# Mutating a minibinder against a bacterial CDGSH iron-binding protein

The target is a bacterial protein containing an iron-binding zinc finger domain of the CDGSH type: MENSDTARHYCDDAIEITYDAHRCIHAAECIRGLPAVFDSGRRPWIVPSAASADEIANVIARCPSGALHFKRRDGGPSETPELPTTIVPTPGGPYYVRGLIQLKSADGSSVFEDLRMALCRCGQSHNKPFCDNSHFYAGFDDSGAIPAFKSLTDSKR

The starting design is an 84-residue minibinder: MSLLERFRKAVEEASKKYYEPYGIRVEVDSSDDDVYYAYIYLRDGRELFINLILEEDSDDEVFKAKLERLKEIVSRIIKQLENQ

The predicted pose of the binder on its target:
């Protein structure tokens, strides 16, 4: 997993945590899951030594935007993509994408790879293509329901 | 004065004058990097979060645009509260 130039690094002997504030949507999975490690009222707000590397890895995997990533320094398991890749249109909010993701410019000049992304669905983000919570203020109320299409795996068409 | 301090001061002035009468409190902070956030606290206990993506080396045009965006967001919230 490649860190962006704007990401901050928080390390102990077991784990390196990266946080890219440009991607954060305040889903609060990290703070809720491990408040001893992730505490928004503290500076530095991330203290990797406050929990096991396994606990940290599990909580980071729940971050929907990809703002948090980790690298193991203890020989434990790396981040892996969830397969198949899924795209979930959230009610009134972004697409959550989990998997092996390539985000590419339309002309092919740039490629950004990640395992998790929260992408703007409302059209009003000031950080496109990423969600920035503008959907709360855009009057965007789409349910995210998926039309009933036959999938490739259906045995009967 | 740093860009963060200027932005925080501008938000405090707007908050005292326009937002506090509606029970809205707005705080501006950064993470451990240069990217700035706004937290909007409503009188019903809800906490809303906007990533402003405002860096210390931003020029005045970016500063003004981000401040106006935050003001527009709070104005929409006020209109929603008035329609309840």
């Amino acid at each position: 997993m490649e860190n962006s130039d704007t990401a901050r690094h928080y390390c102990d002997d077991a784990i390196e945590i990266t946080y890219d504030a440009h991607r954060c949507i305040h889903a609060a999975e990290c703070i809720r899951g491990l408040p001893a490690v992730f505490d928004s009222g503290r500076r530095p707000w991330i203290v990797p030594s406050a929990a096991s590397a396994d606990e940290i890895a599990n909580v980071i995997a729940r971050c929907p935007s990809g703002a948090l990533h980790f690298k193991r320094r203890d020989g434990g398991p790396s981040e892996t993509p969830e397969l198949p890749t899924t795209i979930v249109p959230t009610p009134g909010g972004p697409y959550y994408v989990r998997g092996l993701i390539q985000l590419k410019s339309a002309d092919g000049s740039s490629v950004f790879e990640d395992l998790r992304m929260a992408l703007c669905r409302c059209g009003q983000s000031h950080n496109k293509p990423f969600c920035d919570n503008s959907h709360f203020y855009a009057g965007f109320d789409d349910s995210g329901a998926i039309p009933a299409f036959k999938s490739l795996t259906d045995s009967k068409r | 004065m740093s860009l963060l301090e200027r932005f925080r001061k501008a938000v405090e002035e707007a908050s005292k004058k326009y937002y506090e009468p509606y029970g809205i409190r707005v705080e501006v902070d950064s993470s451990d990097d240069d990217v700035y956030y706004a937290y909007i606290y409503l009188r019903d206990g809800r906490e809303l979060f906007i990533n402003l993506i405002l860096e210390e080396d931003s020029d005045d045009e970016v500063f003004k645009a981000k401040l106006e965006r935050l003001k527009e967001i709070v104005s929409r919230i006020i209109k929603q509260l008035e329609n309840q």

The site spans three neighboring regions. A binder loop meets target R8, Y10 and the loop R43–W45. The binder's second and third strands lie against target A21, H22 and H26. Its third strand and second helix face the target segment from H126 to Y137, which runs from a loop into a helix.

All structures and binding outcomes here are computed, and none has been tested by experiment. Each candidate is made from, and compared with, the working design, meaning the best so far.

## 1. R69Y

The predicted effect of R69Y on affinity is detrimental. In the binder's second helix, R69 rests against target H126, forms a salt bridge with D132 and hydrogen-bonds to S134. Tyrosine cannot supply the positive charge, a plausible cause, although the candidate yields no reliable model of the complex. R69 stays.

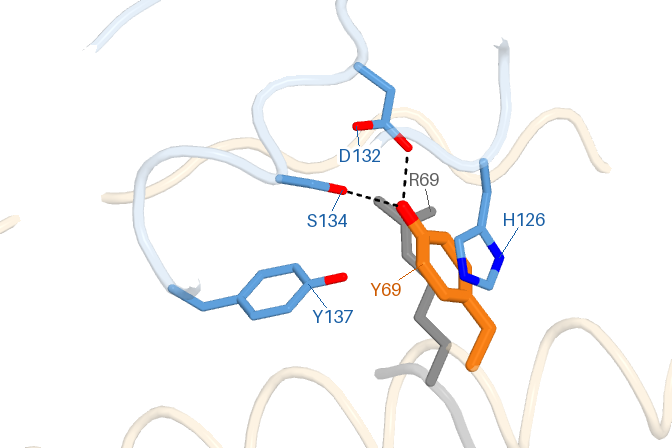
R69Y beside target H126, D132 and S134, with the old side chain in gray, the new one in orange and target residues in blue. Throughout, dashed lines are the polar contacts of just the one model drawn; the description keeps to bonds found in a majority of the models.

## 2. F49V/I53G

Given F49V/I53G, the candidate is expected to fall far short of the working design. Binder F49 covers target I25 and H26, while binder I53 touches target H22 and N127. Both mutations remove nonpolar bulk, which may leave these surfaces poorly covered. The binding mode becomes uncertain, and the pair is discarded.

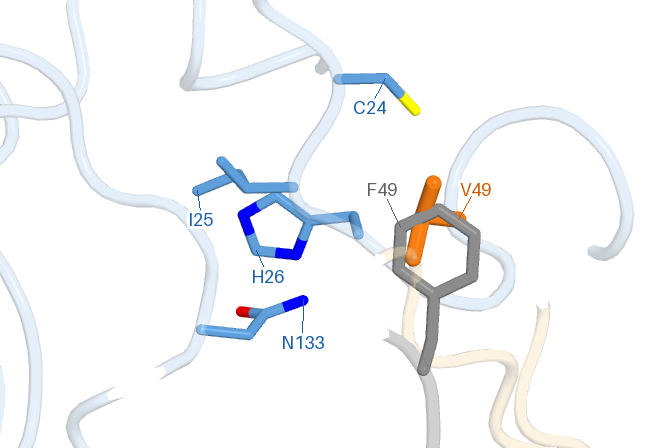
F49V near target I25, H26 and N133.

## 3. S30R/V35N

Against the working design, S30R/V35N is predicted to bind more weakly and is dropped. Binder S30 makes a backbone hydrogen bond with target R43, and binder V35 lies against target A21 and H22. Arginine might disturb the loop, or polar asparagine might suit the valine's site poorly, but no dependable structure separates these possibilities.

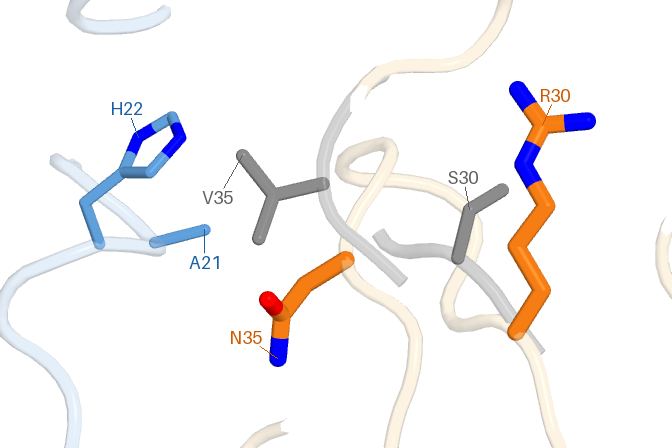
S30R/V35N with target A21 and H22.

## 4. S31Y/N51Q

Grafting S31Y/N51Q onto the working design improves its modeled grip. Binder S31 only grazes the target, whereas Y31 sets its ring against target Y19, H26, S40 and W45 and hydrogen-bonds to H26.

Binder N51 hydrogen-bonds to the backbone of target A21. Q51, one methylene longer, reaches the backbones of target A21, H22 and C24 and also bonds to N127. Elsewhere, binder Q80 gains a hydrogen bond to the backbone of target Y137, while binder E55 loses its bond to target H22.

Filling an aromatic patch and satisfying backbone polar groups could both help, and their shares are unresolved. This candidate becomes the working design.

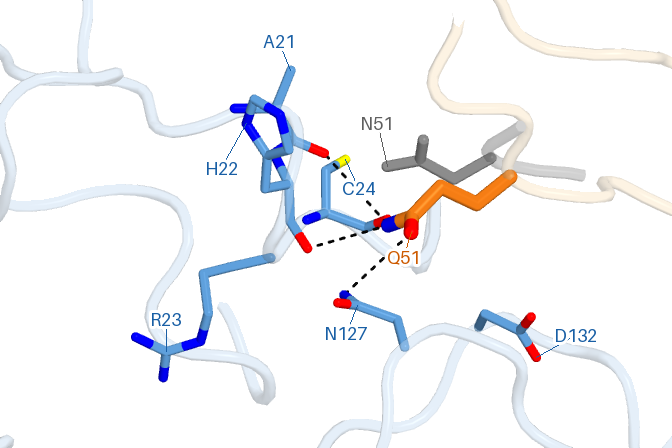
N51Q among target A21, H22, C24, N127 and D132.

## 5. F49H/I73F

With F49H/I73F installed, the binder is expected to perform about as before. Binder H49 gives up packing against target I25 but keeps contact with H26 and adds a hydrogen bond to it. Binder F73 touches target Y137, as isoleucine does. The exchanges appear to balance, and neither is kept.

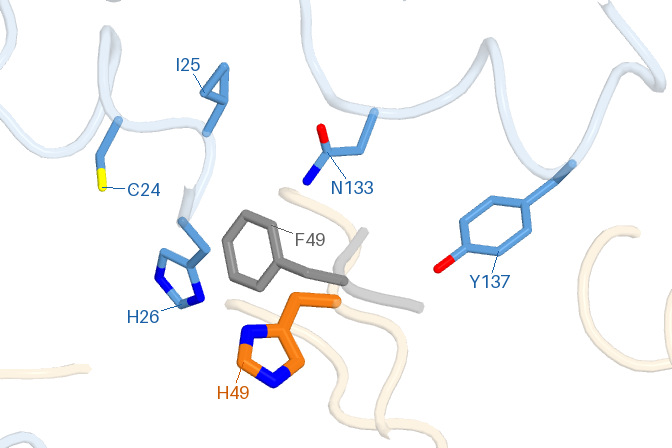
F49H near target I25, H26, N133 and Y137.

## 6. F49Y

The F49Y candidate, set against the working design, is predicted to be an equivalent binder. Tyrosine preserves the packing against target H26 and the backbone hydrogen bond to N133. Contact with target I25 disappears, suggesting that it is dispensable. The working design retains F49.

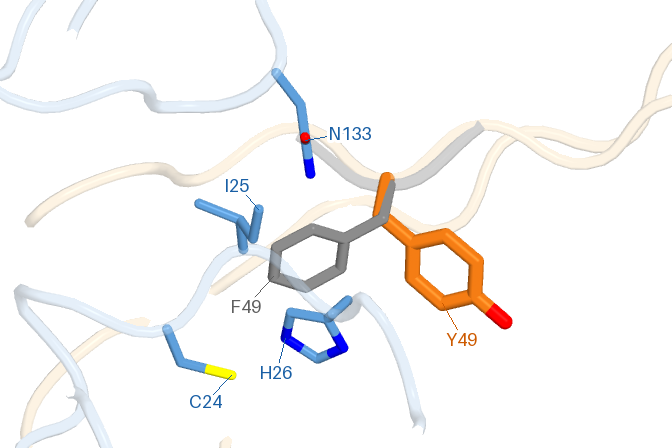
F49Y beside target I25, H26 and N133.

## 7. I50K/Q80R

The computed effect of I50K/Q80R on affinity is strongly detrimental. Binder I50 and Q80 both lean on target Y137, and Q80 bonds to its backbone. Burying a lysine charge in place of isoleucine could be costly, although arginine may contribute too. The candidate cannot be placed on the target with confidence and is rejected.

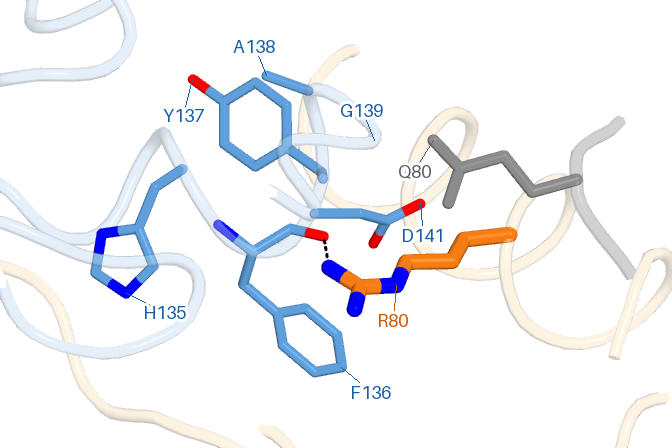
Q80R near target F136, Y137, A138 and G139.

## 8. F49S/Q51K

Given F49S/Q51K, binding is expected to fall well below that of the working design. Serine removes the ring that covers target H26. Lysine lacks the amide, both donor and acceptor, with which binder Q51 can engage target A21, H22, C24 and N127. Either loss could matter, but the modeled arrangement is too uncertain to say, and neither mutation is retained.

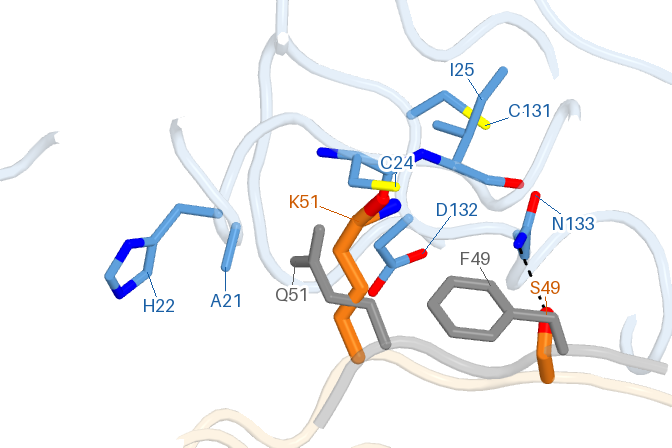
F49S/Q51K with target A21, H22, C24, I25 and D132.

## 9. Q80Y

Compared with the working design, Q80Y gives weaker predicted binding. Binder Q80 touches target Y137 and hydrogen-bonds to its backbone, whereas Y80 merely brushes target G139. The larger side chain apparently cannot reproduce glutamine's fit, so Q80 stays.

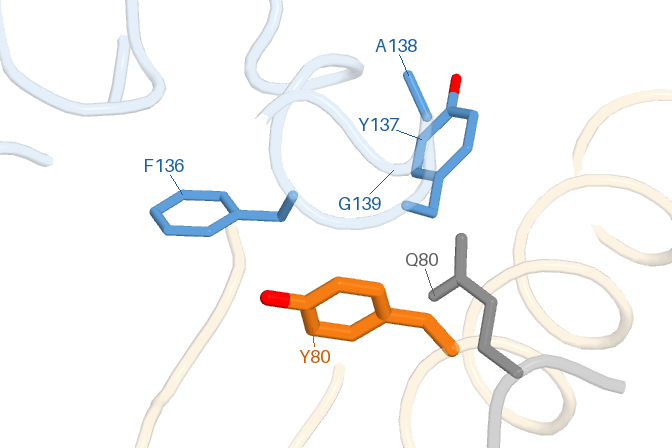
Q80Y beside target Y137, A138 and G139.

## 10. S30V/Y31D

Introducing S30V/Y31D loosens the modeled grip, and the pair is set aside. Aspartate replaces the ring lying against target Y19, H26 and W45 with a short, charged group that is costly to bury. Branched valine may also strain the binder loop where it bonds to target R43. Both explanations are inferences, since no trustworthy complex emerges.

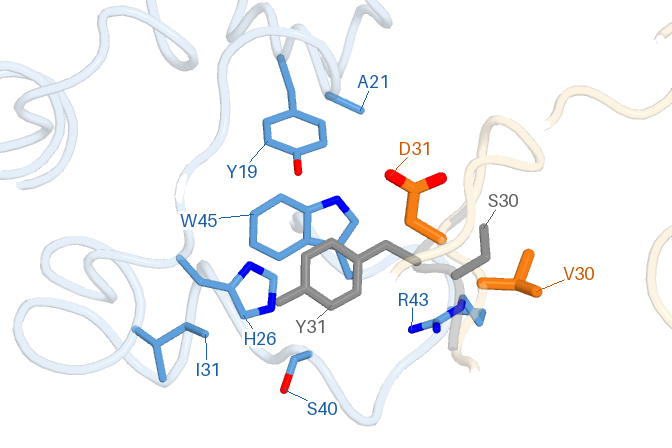
S30V/Y31D among target Y19, H26, S40, R43 and W45.

## 11. Y31S/Q51Y

With Y31S/Q51Y installed, the binder is predicted to be far inferior and has no well-defined placement. Position 31 returns to the serine that scarcely reaches the target. At position 51, a bulky ring probably cannot reproduce glutamine's bonds to the backbones of target A21, H22 and C24. The working design is unchanged.

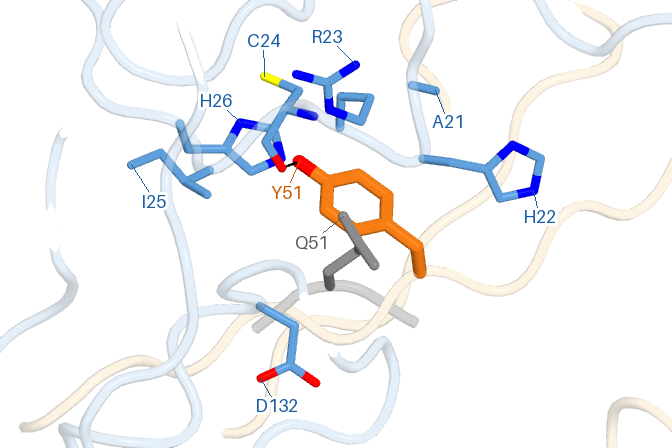
Q51Y near target A21, H22, C24 and D132.

## 12. F49K/I53Q

The F49K/I53Q candidate is computed to be a much weaker binder than the working design and is discarded. Nonpolar side chains facing target H26 and H22 become charged or polar, and the complex is not reliably modeled. Like candidate 2, this suggests that nonpolar packing matters at one or both positions.

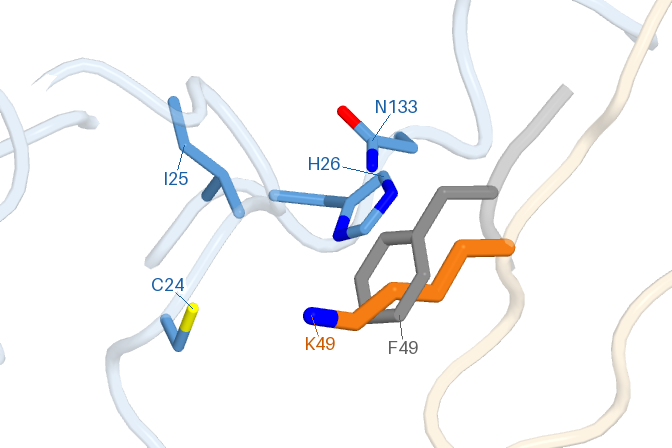
F49K beside target I25, H26 and N133.

## 13. L48M/F49M

For L48M/F49M, no appreciable effect on affinity is expected. Binder M49 covers target I25 and H26 as phenylalanine does, so a ring seems unnecessary. Binder position 48 shifts from target F136 to Y137. Binder I50 and Q51 gain contacts with target D132, while binder R76 and Q80 lose contacts with target Y137. The pair is not adopted.

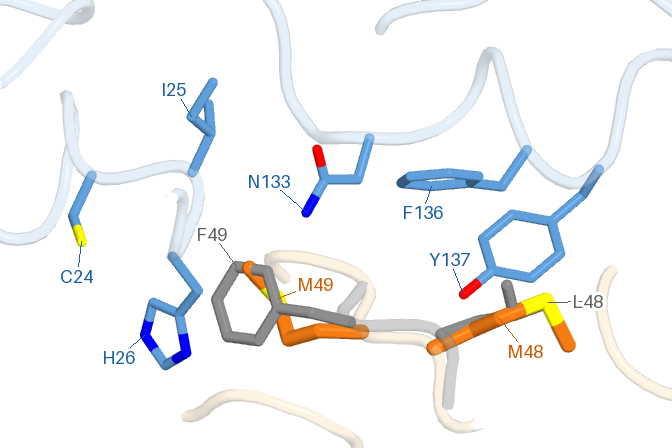
L48M/F49M with target I25, H26, F136 and Y137.

## 14. L48R

Given L48R, the candidate is expected to surpass the working design in binding. Leucine touches target F136, whereas arginine spans F136 and Y137. Its long chain and flat guanidinium group suit aromatic surfaces, which may explain the gain without any new salt bridge.

Binder I50 adds packing against target D132 and S134, and binder Q51 pairs its backbone with that of target D132, while binder F49 and Q80 lose hydrogen bonds. The same additions occur in candidate 13, so they are unlikely to be the whole explanation. L48R joins the working design.

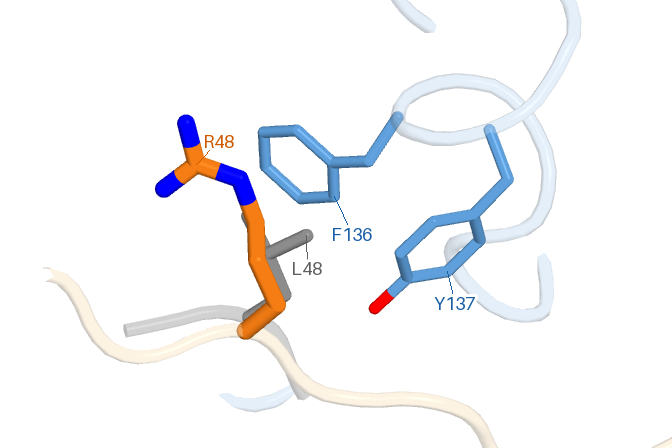
L48R beside target F136 and Y137.

## 15. I40V/R48N

Relative to the working design, I40V/R48N is predicted to bind far more weakly. Binder N48 still touches target Y137 but no longer F136, and binder V40 loses isoleucine's glancing contact with target Y137. Packing also lapses at binder V35, Y37 and I50, hinting that the shorter side chains unsettle the wider interface. Both mutations are dropped.

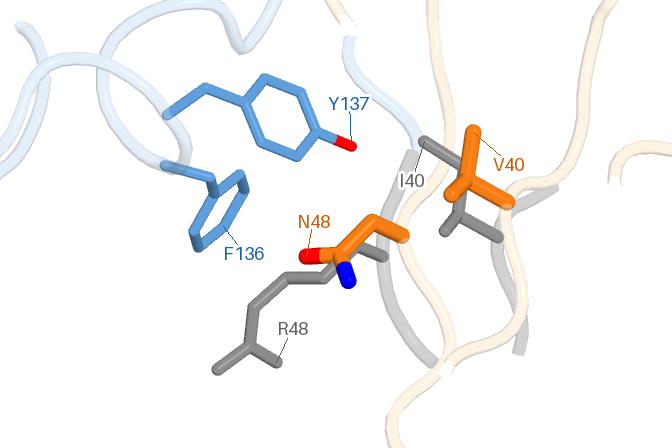
I40V/R48N near target F136 and Y137.

## 16. Y36P/Y37F

Grafting Y36P/Y37F onto the working design tightens its predicted grip, and both mutations are kept. Binder F37 still lies against target H26 but loses tyrosine's hydrogen bonds to the backbones of A21 and C24. Binder position 36 makes no lasting target contact before or after.

Nearby, binder D32 gains packing against target R8, and binder D34 forms a salt bridge with it. Binder Y31 regains contact with target H26 but loses its backbone bond to R43, and binder Y39 leaves target H26. Proline may stiffen the loop in a useful shape, but the direct contacts do not explain the gain, and neither mutation is tested alone.

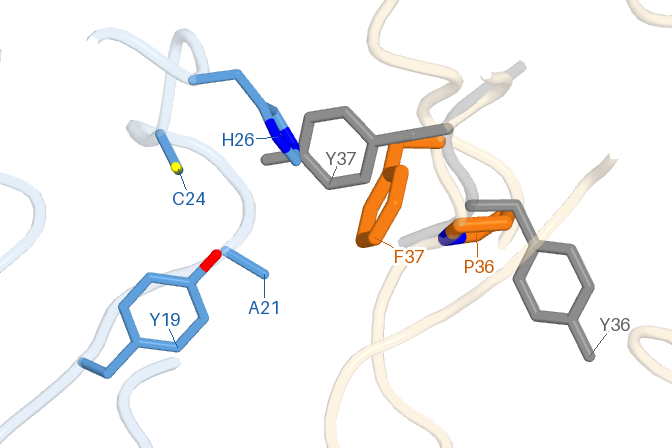
Y36P/Y37F with target Y19, A21, C24 and H26.

## The resulting design

The best design carries S31Y/Y36P/Y37F/L48R/N51Q and is predicted to bind far better than the starting design: MSLLERFRKAVEEASKKYYEPYGIRVEVDSYDDDVPFAYIYLRDGRERFIQLILEEDSDDEVFKAKLERLKEIVSRIIKQLENQ

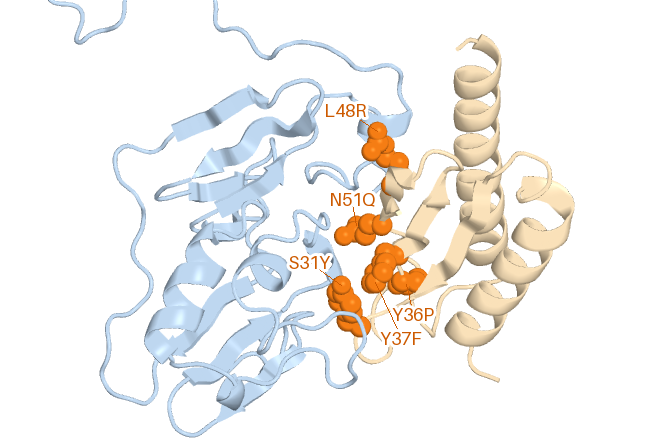
The final complex, with the target in pale blue, the binder in pale orange and side chains that differ from the start as orange spheres.

## What this target wants from a binder

In the binder loop, the predictions favor an aromatic residue at 31 against target Y19, H26 and W45, flanked by acidic D29 and D34 facing target R43 and R8. At the center, they favor glutamine at 51 for reaching the target backbone, with nonpolar packing from binder 35, 37 and 53. Position 49 accepts phenylalanine, tyrosine, histidine or methionine against target H26.

Around target F136 and Y137, the models favor a binder with arginine at 48, hydrophobic residues at 40, 50, 73 and 77, and glutamine at 80. They also prefer arginine at 69, beside target H126 and S134.

The predictions argue against tyrosine at binder 69 or 80. Less directly, because the evidence comes from paired mutations, they disfavor small residues at 31, 48, 49 and 53, lysine at 49, 50 or 51, and a ring at 51.